A tyrosine stood out among the acidic side chains on a helix of the target, an Rrf2 family transcriptional regulator from Candidatus Nealsonbacteria. Together with a second tyrosine on a nearby loop, it gave an aromatic patch to a largely charged site. The binder was a helical miniprotein of 72 residues.

Target sequence: MRISKKTQYGLRAMIHIAKNGKKSLKEIAKAENISVDFLEKILKDLQSNGLLVSKKGSSGGYSLARKPEKIYAGEIVETLEGIVPVECEGCQMARICSSKNIWDDVKDSLQETLYSKTLKDLIK

Starting binder: GARADRKLRRIERMLRRLLEGGKSLLMFKAIGEMFKRLDGYFSELSEENQKLFKKLYKEFLREYKKFLKENA

The predicted pose of the binder on its target:
């Protein structure tokens, strides 16, 4: 099981903005060593899902849509990564599946971990 | 059993964090999924925790409905 580079970079970008305030695409890309083109796609996705807001112009950039203490790490990860690690809903064998118990435990643990931390917790 | 009871305590912690902290649609959905997964083990909960499950789920649904209404 592997978290995508999109998700890893998106989380780093969000932490950077939480720590440093409003930043342009180019500033974030340079600070985090992420290609501008790839980062642009990530930030647009985060914006369209209500985690970032943007302003145009020479003083523009990306800023958090909510205060760092109101944005959970889980929101960022689930926005960018989608369903992890497995989708068991709708499986015909779900009730009697011998491996379902393991994946239920993994899902519970992941969700509790990801929603136990806000961006404020991550910037220390 | 003890395992199912632990899952319920996890849900309770998550629900408390949501209600005391920042409410988010994705966190409501995550907690809903956790309830759904635990429901498959309901009979393994202690009698006391079966009652707590129902109480927590009722509270969860009430708060989720309120959140959706406020953010429609």
């Amino acid at each position: 099981m592997r978290i995508s580079k999109k998700t890893q970079y998106g989380l780093r970008a969000m932490i950077h903005i939480a720590k440093n305030g409003k930043k342009s695409l180019k500033e974030i890309a340079k600070a985090e060593n992420i290609s501008v083109d790839f980062l642009e796609k990530i930030l647009k996705d985060l914006q369209s899902n209500g985690l970032l807001v943007s302003k145009k112009g020479s003083s523009g950039g990306y800023s958090l849509a909510r205060k760092p203490e109101k944005i959970y790490a889980g929101e960022i990860v689930e926005t960018l990564e989608g369903i992890v690690p497995v989708e068991c809903e709708g499986c015909q064998m779900a009730r009697i599946c011998s491996s379902k118990n393991i994946w239920d435990d993994v899902k519970d643990s992941l969700q509790e971990t990801l929603y136990s931390k806000t961006l404020k917790d991550l910037i220390k | 059993g003890a395992r199912a009871d632990r899952k319920l305590r996890r849900i309770e912690r998550m629900l408390r964090r949501l209600l005391e902290g920042g409410k988010s649609l994705l966190m409501f959905k995550a907690i809903g999924e956790m309830f759904k997964r635990l429901d498959g083990y309901f009979s393994e909960l202690s009698e006391e925790n079966q009652k707590l499950f129902k109480k927590l789920y009722k509270e969860f649904l009430r708060e989720y409905k309120k959140f959706l209404k406020e953010n429609a």

All structures and outcomes described here were computed predictions, untested by experiment.

At the start, the binder's first helix presented R3, K7, R10 and R13 to the target's acidic D105, D108 and E112. Its second helix laid M27 and A30 against the target's helical tyrosine, Y115, while the loop between the helices met the other, Y72. Each trial mutated the best binder so far, called the reference.

The first trial combined R13→H and R37→H, and predicted affinity went down. In the first helix, R13 had formed a salt bridge with the target's E112, whereas histidine found no steady partner. In the second, H37 hydrogen-bonded to the target's D104 and D108 but gave up arginine's salt bridge to D108 and hydrogen bond to Q111. Shorter and mostly neutral, histidine was probably a poor substitute on this acidic surface.

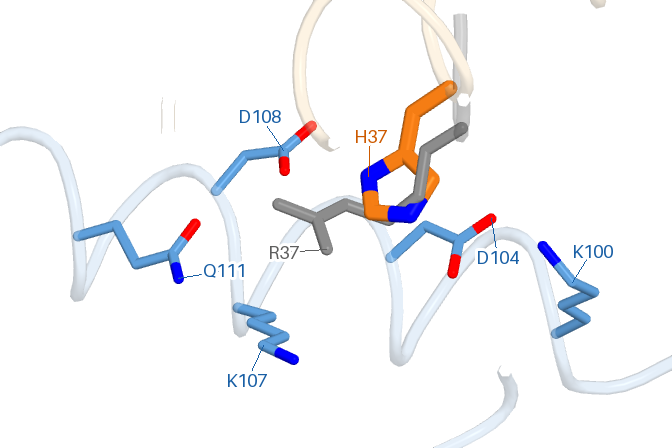
R37→H beside the target's D104, K107, D108 and Q111, with the old side chain gray, the new one orange and target residues blue. In every panel, a dashed line is a polar contact in that particular model; the discussion ignores those that don't recur across predictions.

With M27→Y and L52→K, modelled affinity improved. Like the methionine before it, Y27 lay against the target's Y72 and Y115, and a broad aromatic ring may have fitted these tyrosines better. K52, in the third helix, made no steady contact with the target, although its share in the gain could not be separated. Both mutations entered the reference.

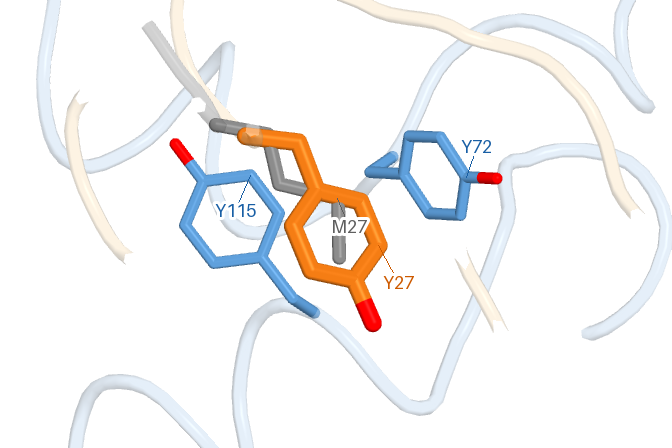
M27→Y with the target's Y72 and Y115.

The binder bearing S24→K, A30→V and Y41→E was predicted to bind far more weakly than the reference, and it could not be placed reliably on the target. S24, in the loop, had hydrogen-bonded to the target's E75, A30 had rested on Y115, and Y41 had hydrogen-bonded to N101 and D104. Crowding at the two small residues, or a new negative charge near D104, could have been responsible.

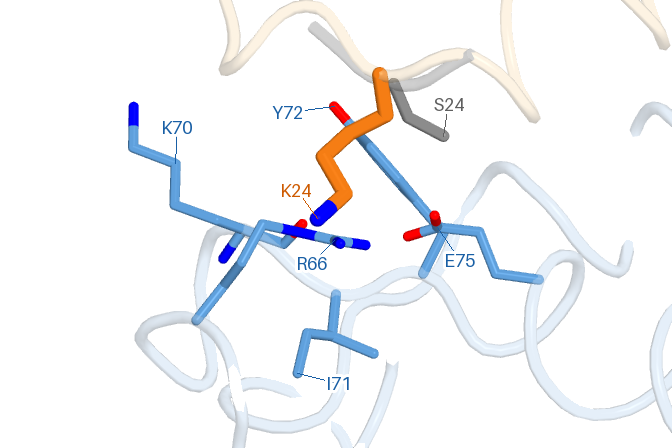
S24→K, laid onto the earlier design's pose, with the target's K70, Y72 and E75.

Predicted affinity for the variant with G21→R, L26→M and M34→Q went up. At the end of the first helix, where glycine had only grazed the target's Y72, R21 made a salt bridge to D121 and hydrogen bonds to K70 and the backbone of S116. M26 extended leucine's contact with the target's E75 to E78, and its backbone hydrogen-bonded to Y115. Q34 stayed against the target's D108 and added hydrogen bonds to that residue's backbone and to Q111. Any of these gains could have helped, and all three mutations were carried forward.

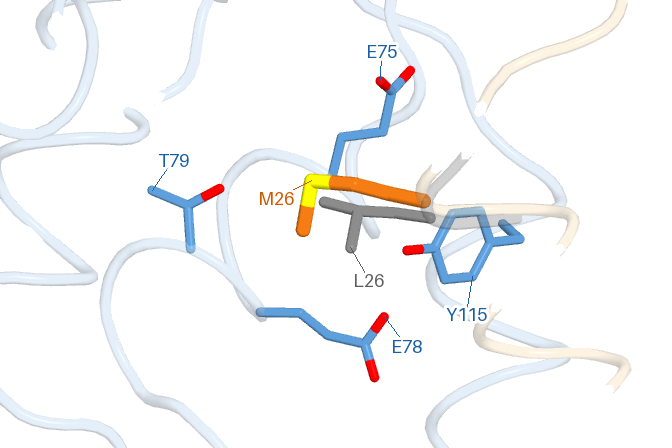
L26→M with the target's E75, E78, T79 and Y115.

Trial five paired Y27→M with Q34→R, and computed affinity worsened sharply. M27 still touched both target tyrosines, while R34 kept glutamine's hydrogen bonds and added a salt bridge to the target's D108. The contacts at these positions did not explain the loss, though it was consistent with a preference for the aromatic ring at 27.

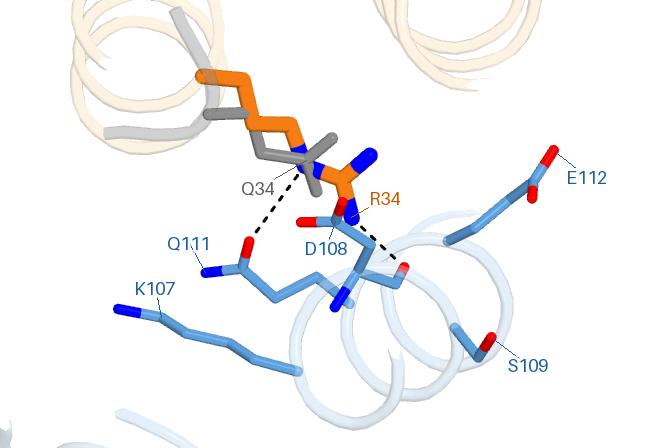
Q34→R with the target's D108, Q111 and E112.

A binder carrying S24→T, A30→L and R37→K was expected to hold the target much less tightly than the reference. T24 lost serine's hydrogen bond to the target's E75, and the bulkier L30 touched Q111 as well as Y115. K37 preserved the salt bridge to the target's D108, but lost the hydrogen bond to Q111 and sat near the like charge of K107. Positive charge alone may not have replaced arginine's branched set of hydrogen-bond donors.

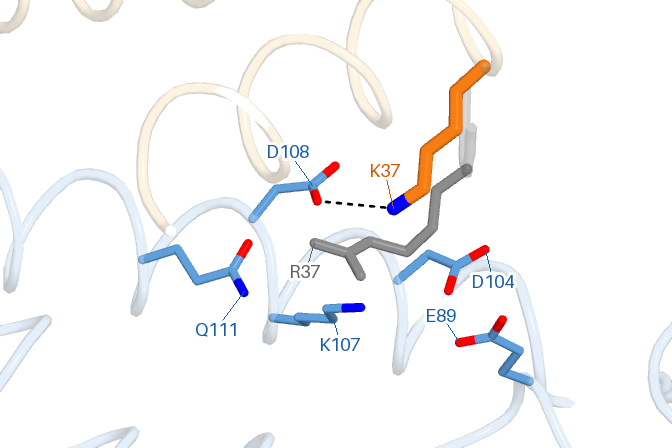
R37→K with the target's D104, K107, D108 and Q111.

For R3→Y with Q34→N, predicted affinity fell steeply. Y3 lay against the target's N101 and D105 and hydrogen-bonded to the backbone of N101, but the binder's neighbouring K7 lost its salt bridge to D105. N34, a methylene shorter than glutamine, still bonded to the target's Q111 but no longer to the backbone of D108. Reduced charge and reduced reach were both plausible causes.

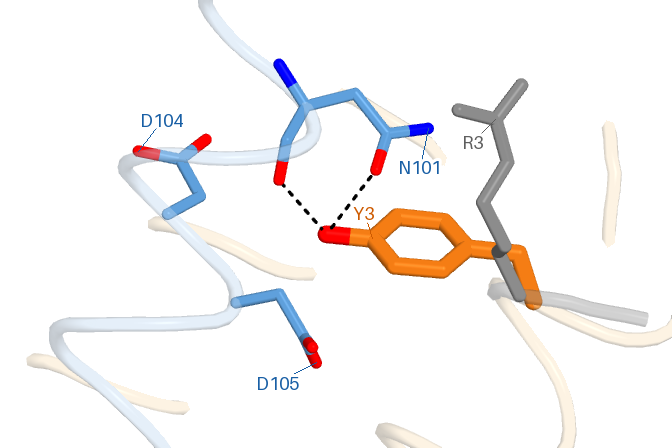
R3→Y with the target's N101, D104 and D105.

After R17→D and E33→D, modelled affinity was about the same. R17 had leaned on the target's S116, whereas D17 merely brushed Y72 and Y115. D33 reproduced glutamate's hydrogen bond to the target's Q111 and its proximity to the like-charged E78. The reference was left unchanged, but the result suggested that arginine was dispensable at 17.

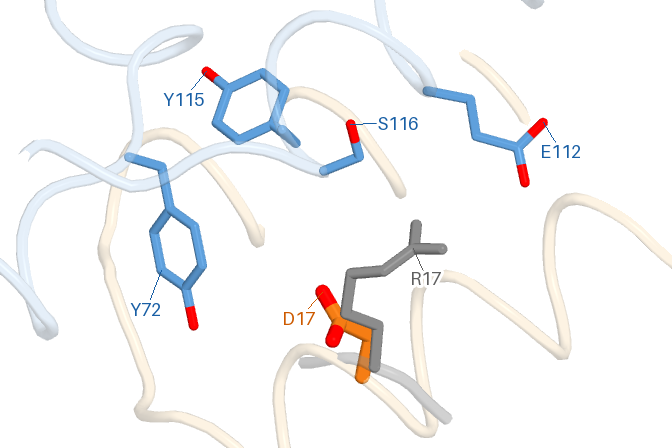
R17→D with the target's Y72, E112, Y115 and S116.

The binder with R17→T, G22→I and Y27→V had a far lower predicted affinity than the reference, and no dependable binding arrangement emerged. Glycine's backbone had hydrogen-bonded to the target's Y72, and a bulky, branched isoleucine may have distorted that loop. Valine also removed the ring that had met both target tyrosines.

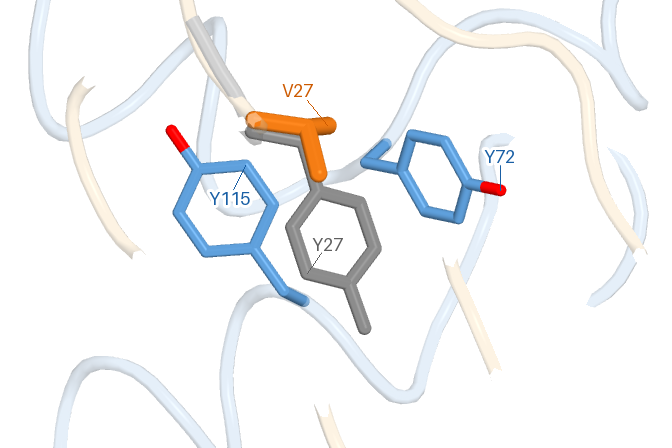
Y27→V, laid onto the earlier design's pose, with the target's Y72 and Y115.

Predicted affinity for the combination R3→L, M14→R and Q34→E dropped heavily, leaving the binder's placement uncertain. R3 had touched the target's N101, and M14 had nestled against Q111, E112 and Y115. Putting a charge in that methionine's place may have been costly, as may setting a glutamate beside the target's D108.

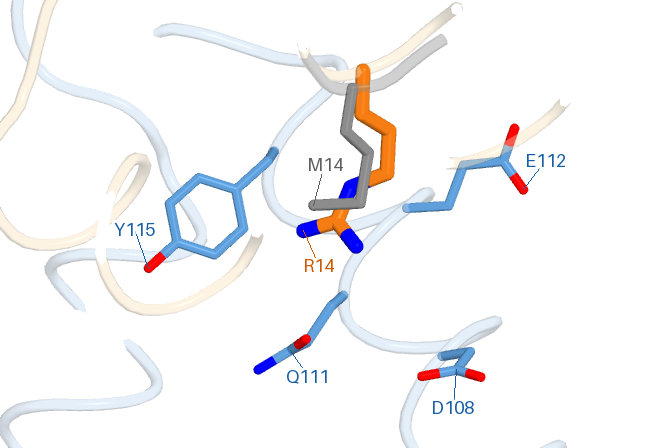
M14→R with the target's D108, Q111, E112 and Y115.

Trial eleven introduced R3→Q, K7→L and Y27→A. Computed affinity was much worse, again without a trustworthy model of the complex. Leucine could not replace K7's salt bridges to the target's D105 and D108, glutamine removed another positive charge nearby, and alanine offered the target's tyrosines little surface. Their separate costs remained unknown.

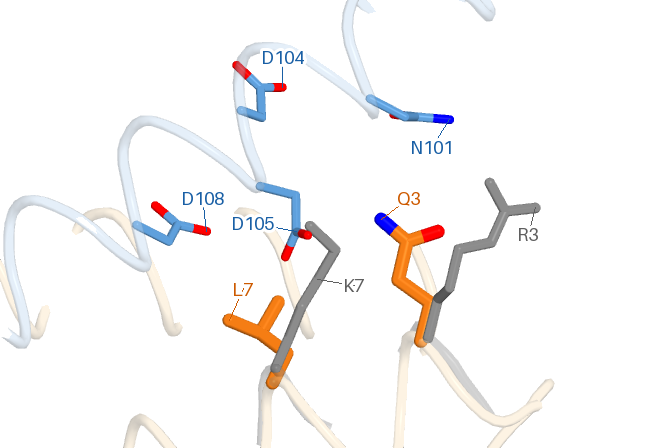
K7→L and R3→Q with the target's N101, D104, D105 and D108.

The binder bearing G22→A, Y41→F and Y57→K was predicted to bind more tightly than the reference. A22 retained the backbone hydrogen bond to the target's Y72 and added close contact with K70 and Y72. F41 lost tyrosine's hydrogen bond to the target's D104 and only skimmed N101, while position 57, in the third helix, had no steady target contact before or after. The added methyl at 22 was the most visible explanation, although it was not tested alone. This variant became the reference.

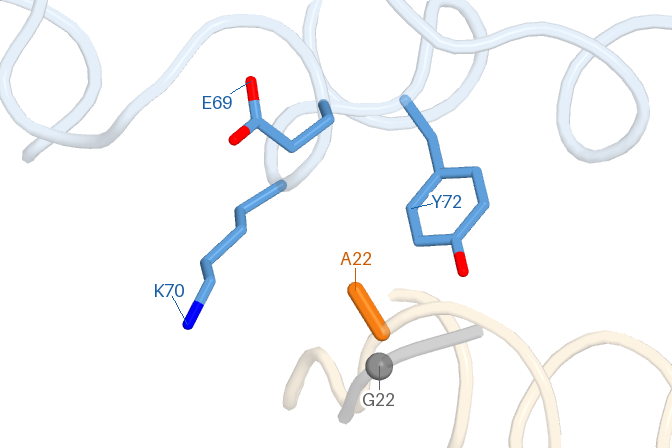
G22→A with the target's E69, K70 and Y72.

With L18→Y and Y27→R, predicted affinity went down greatly, and the binder had no well-defined position. L18, in the first helix, had only lightly touched the target's Y72. Arginine can stack on aromatic rings, but here it may have matched the target's tyrosines less well than Y27 had, or the larger residue at 18 may have interfered.

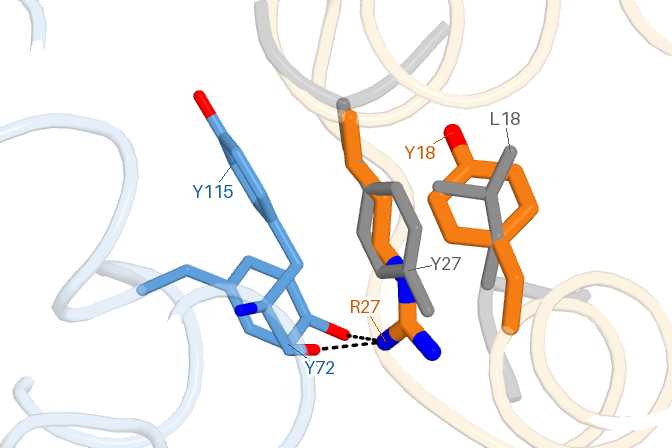
Y27→R and L18→Y with the target's Y72 and Y115.

Next came M14→S, L18→Y and Q34→E, for which modelled affinity worsened markedly. S14 lost methionine's contacts with the target's Q111 and E112, and Y18 gained no firmer hold on Y72 than leucine had. E34 lost glutamine's hydrogen bonds and placed a negative charge near the target's D108. Exchanging a hydrogen-bond donor for a carboxylate probably suited this spot poorly.

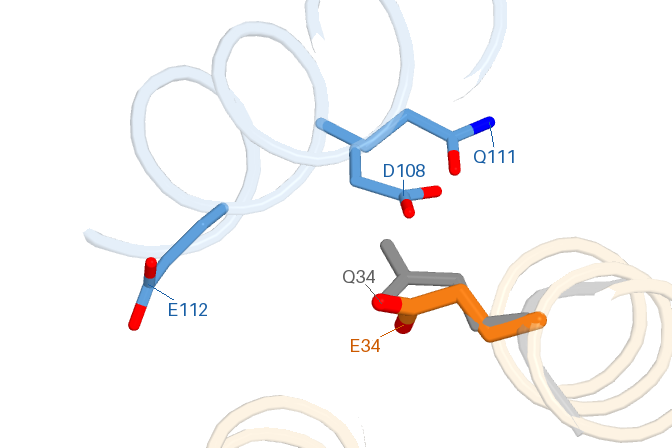
Q34→E with the target's D108, Q111 and E112.

A binder containing Y27→E and F41→M was expected to bind far less well than the reference. E27 touched the target's Y115 but no longer Y72, and the binder's A30 also lost contact with Y115. M41 had no steady partner. Since F41 had scarcely met the target, disruption around the tyrosines seemed the likelier cause.

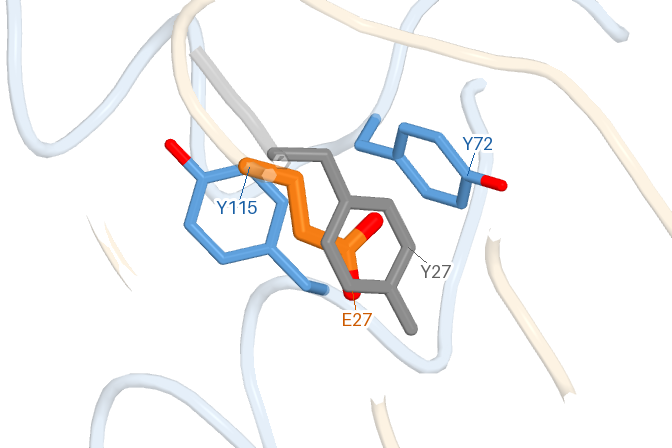
Y27→E with the target's Y72 and Y115.

Predicted affinity for R17→V, A30→N and R37→N together fell a long way, and the binder shifted on the target. V17 now met the target's Y72, and N30 hydrogen-bonded to E78 and Y115. The short N37, however, lost the salt bridge to the target's D108 and the hydrogen bond to Q111. The new contacts apparently did not compensate for those lost.

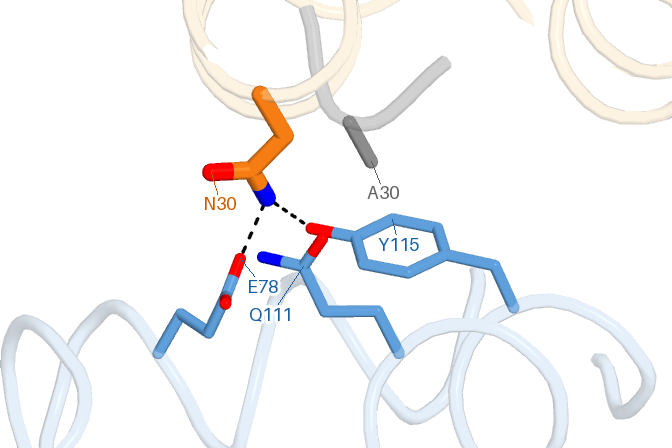
A30→N with the target's E78, Q111 and Y115.

Trial seventeen combined R17→A, R21→N and E33→K, and computed affinity was greatly reduced. A17 made no steady contact, and N21 lost arginine's salt bridge to the target's D121 and hydrogen bonds to T118 and the backbone of S116. K33 removed a like-charge pairing with the target's E78 but forfeited the hydrogen bond to Q111. Given the earlier tolerance at 17, the changes at 21 and 33 were the stronger suspects.

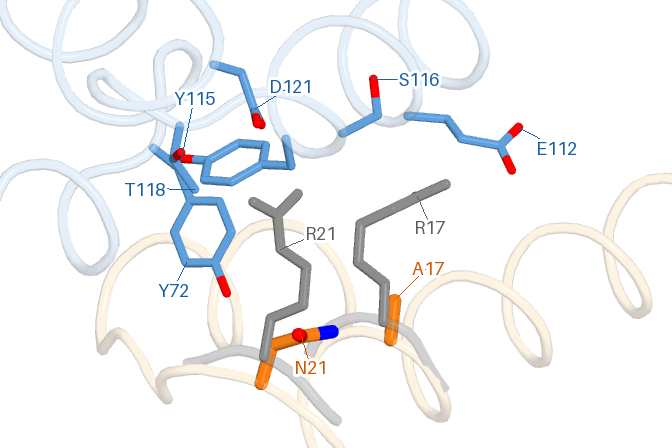
R21→N and R17→A with the target's Y72, S116, T118 and D121.

The best design overall was that of trial twelve, which carried G21→R, G22→A, L26→M, M27→Y, M34→Q, Y41→F, L52→K and Y57→K. It was predicted to bind far better than the starting binder, with a confidently modelled interface.

Final binder: GARADRKLRRIERMLRRLLERAKSLMYFKAIGEQFKRLDGFFSELSEENQKKFKKLKKEFLREYKKFLKENA

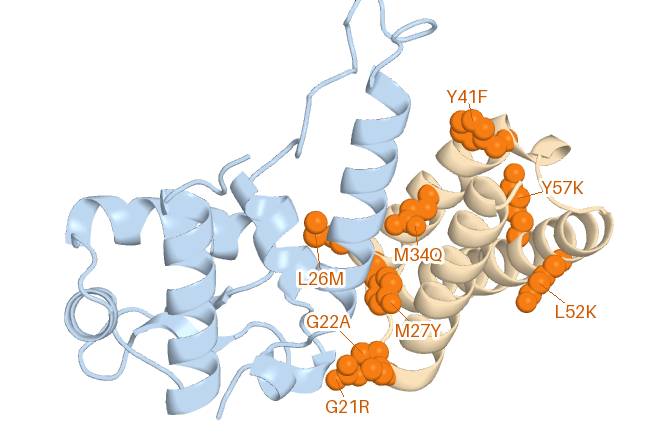
The final complex, with the target pale blue, the binder pale orange and side chains that differ from the start shown as orange spheres.

Because the mutations came in groups, the preferences at single positions remained inferences. Against the target's Y72 and Y115, the predictions favored a tyrosine at binder position 27, surrounded by small residues: alanine at 22 and 30, and serine at 24 to hydrogen-bond with E75. Methionines at 14 and 26 supplied flexible packing beside them. Along the target's acidic helix, the predictions favored positive side chains at binder positions 3, 7, 10 and 13, with glutamine at 34 and arginine at 37 engaging D108 and Q111. Another arginine, at 21, reached the target's D121.

Positions 17 and 33 accepted aspartate together, and the hydroxyl at 41 appeared dispensable. The changes to avoid, going by the predicted losses they accompanied, were removing the ring at 27, adding bulk at 22, 24 or 30, placing a charge at 34, and shortening the side chains at 14, 21, 34 or 37.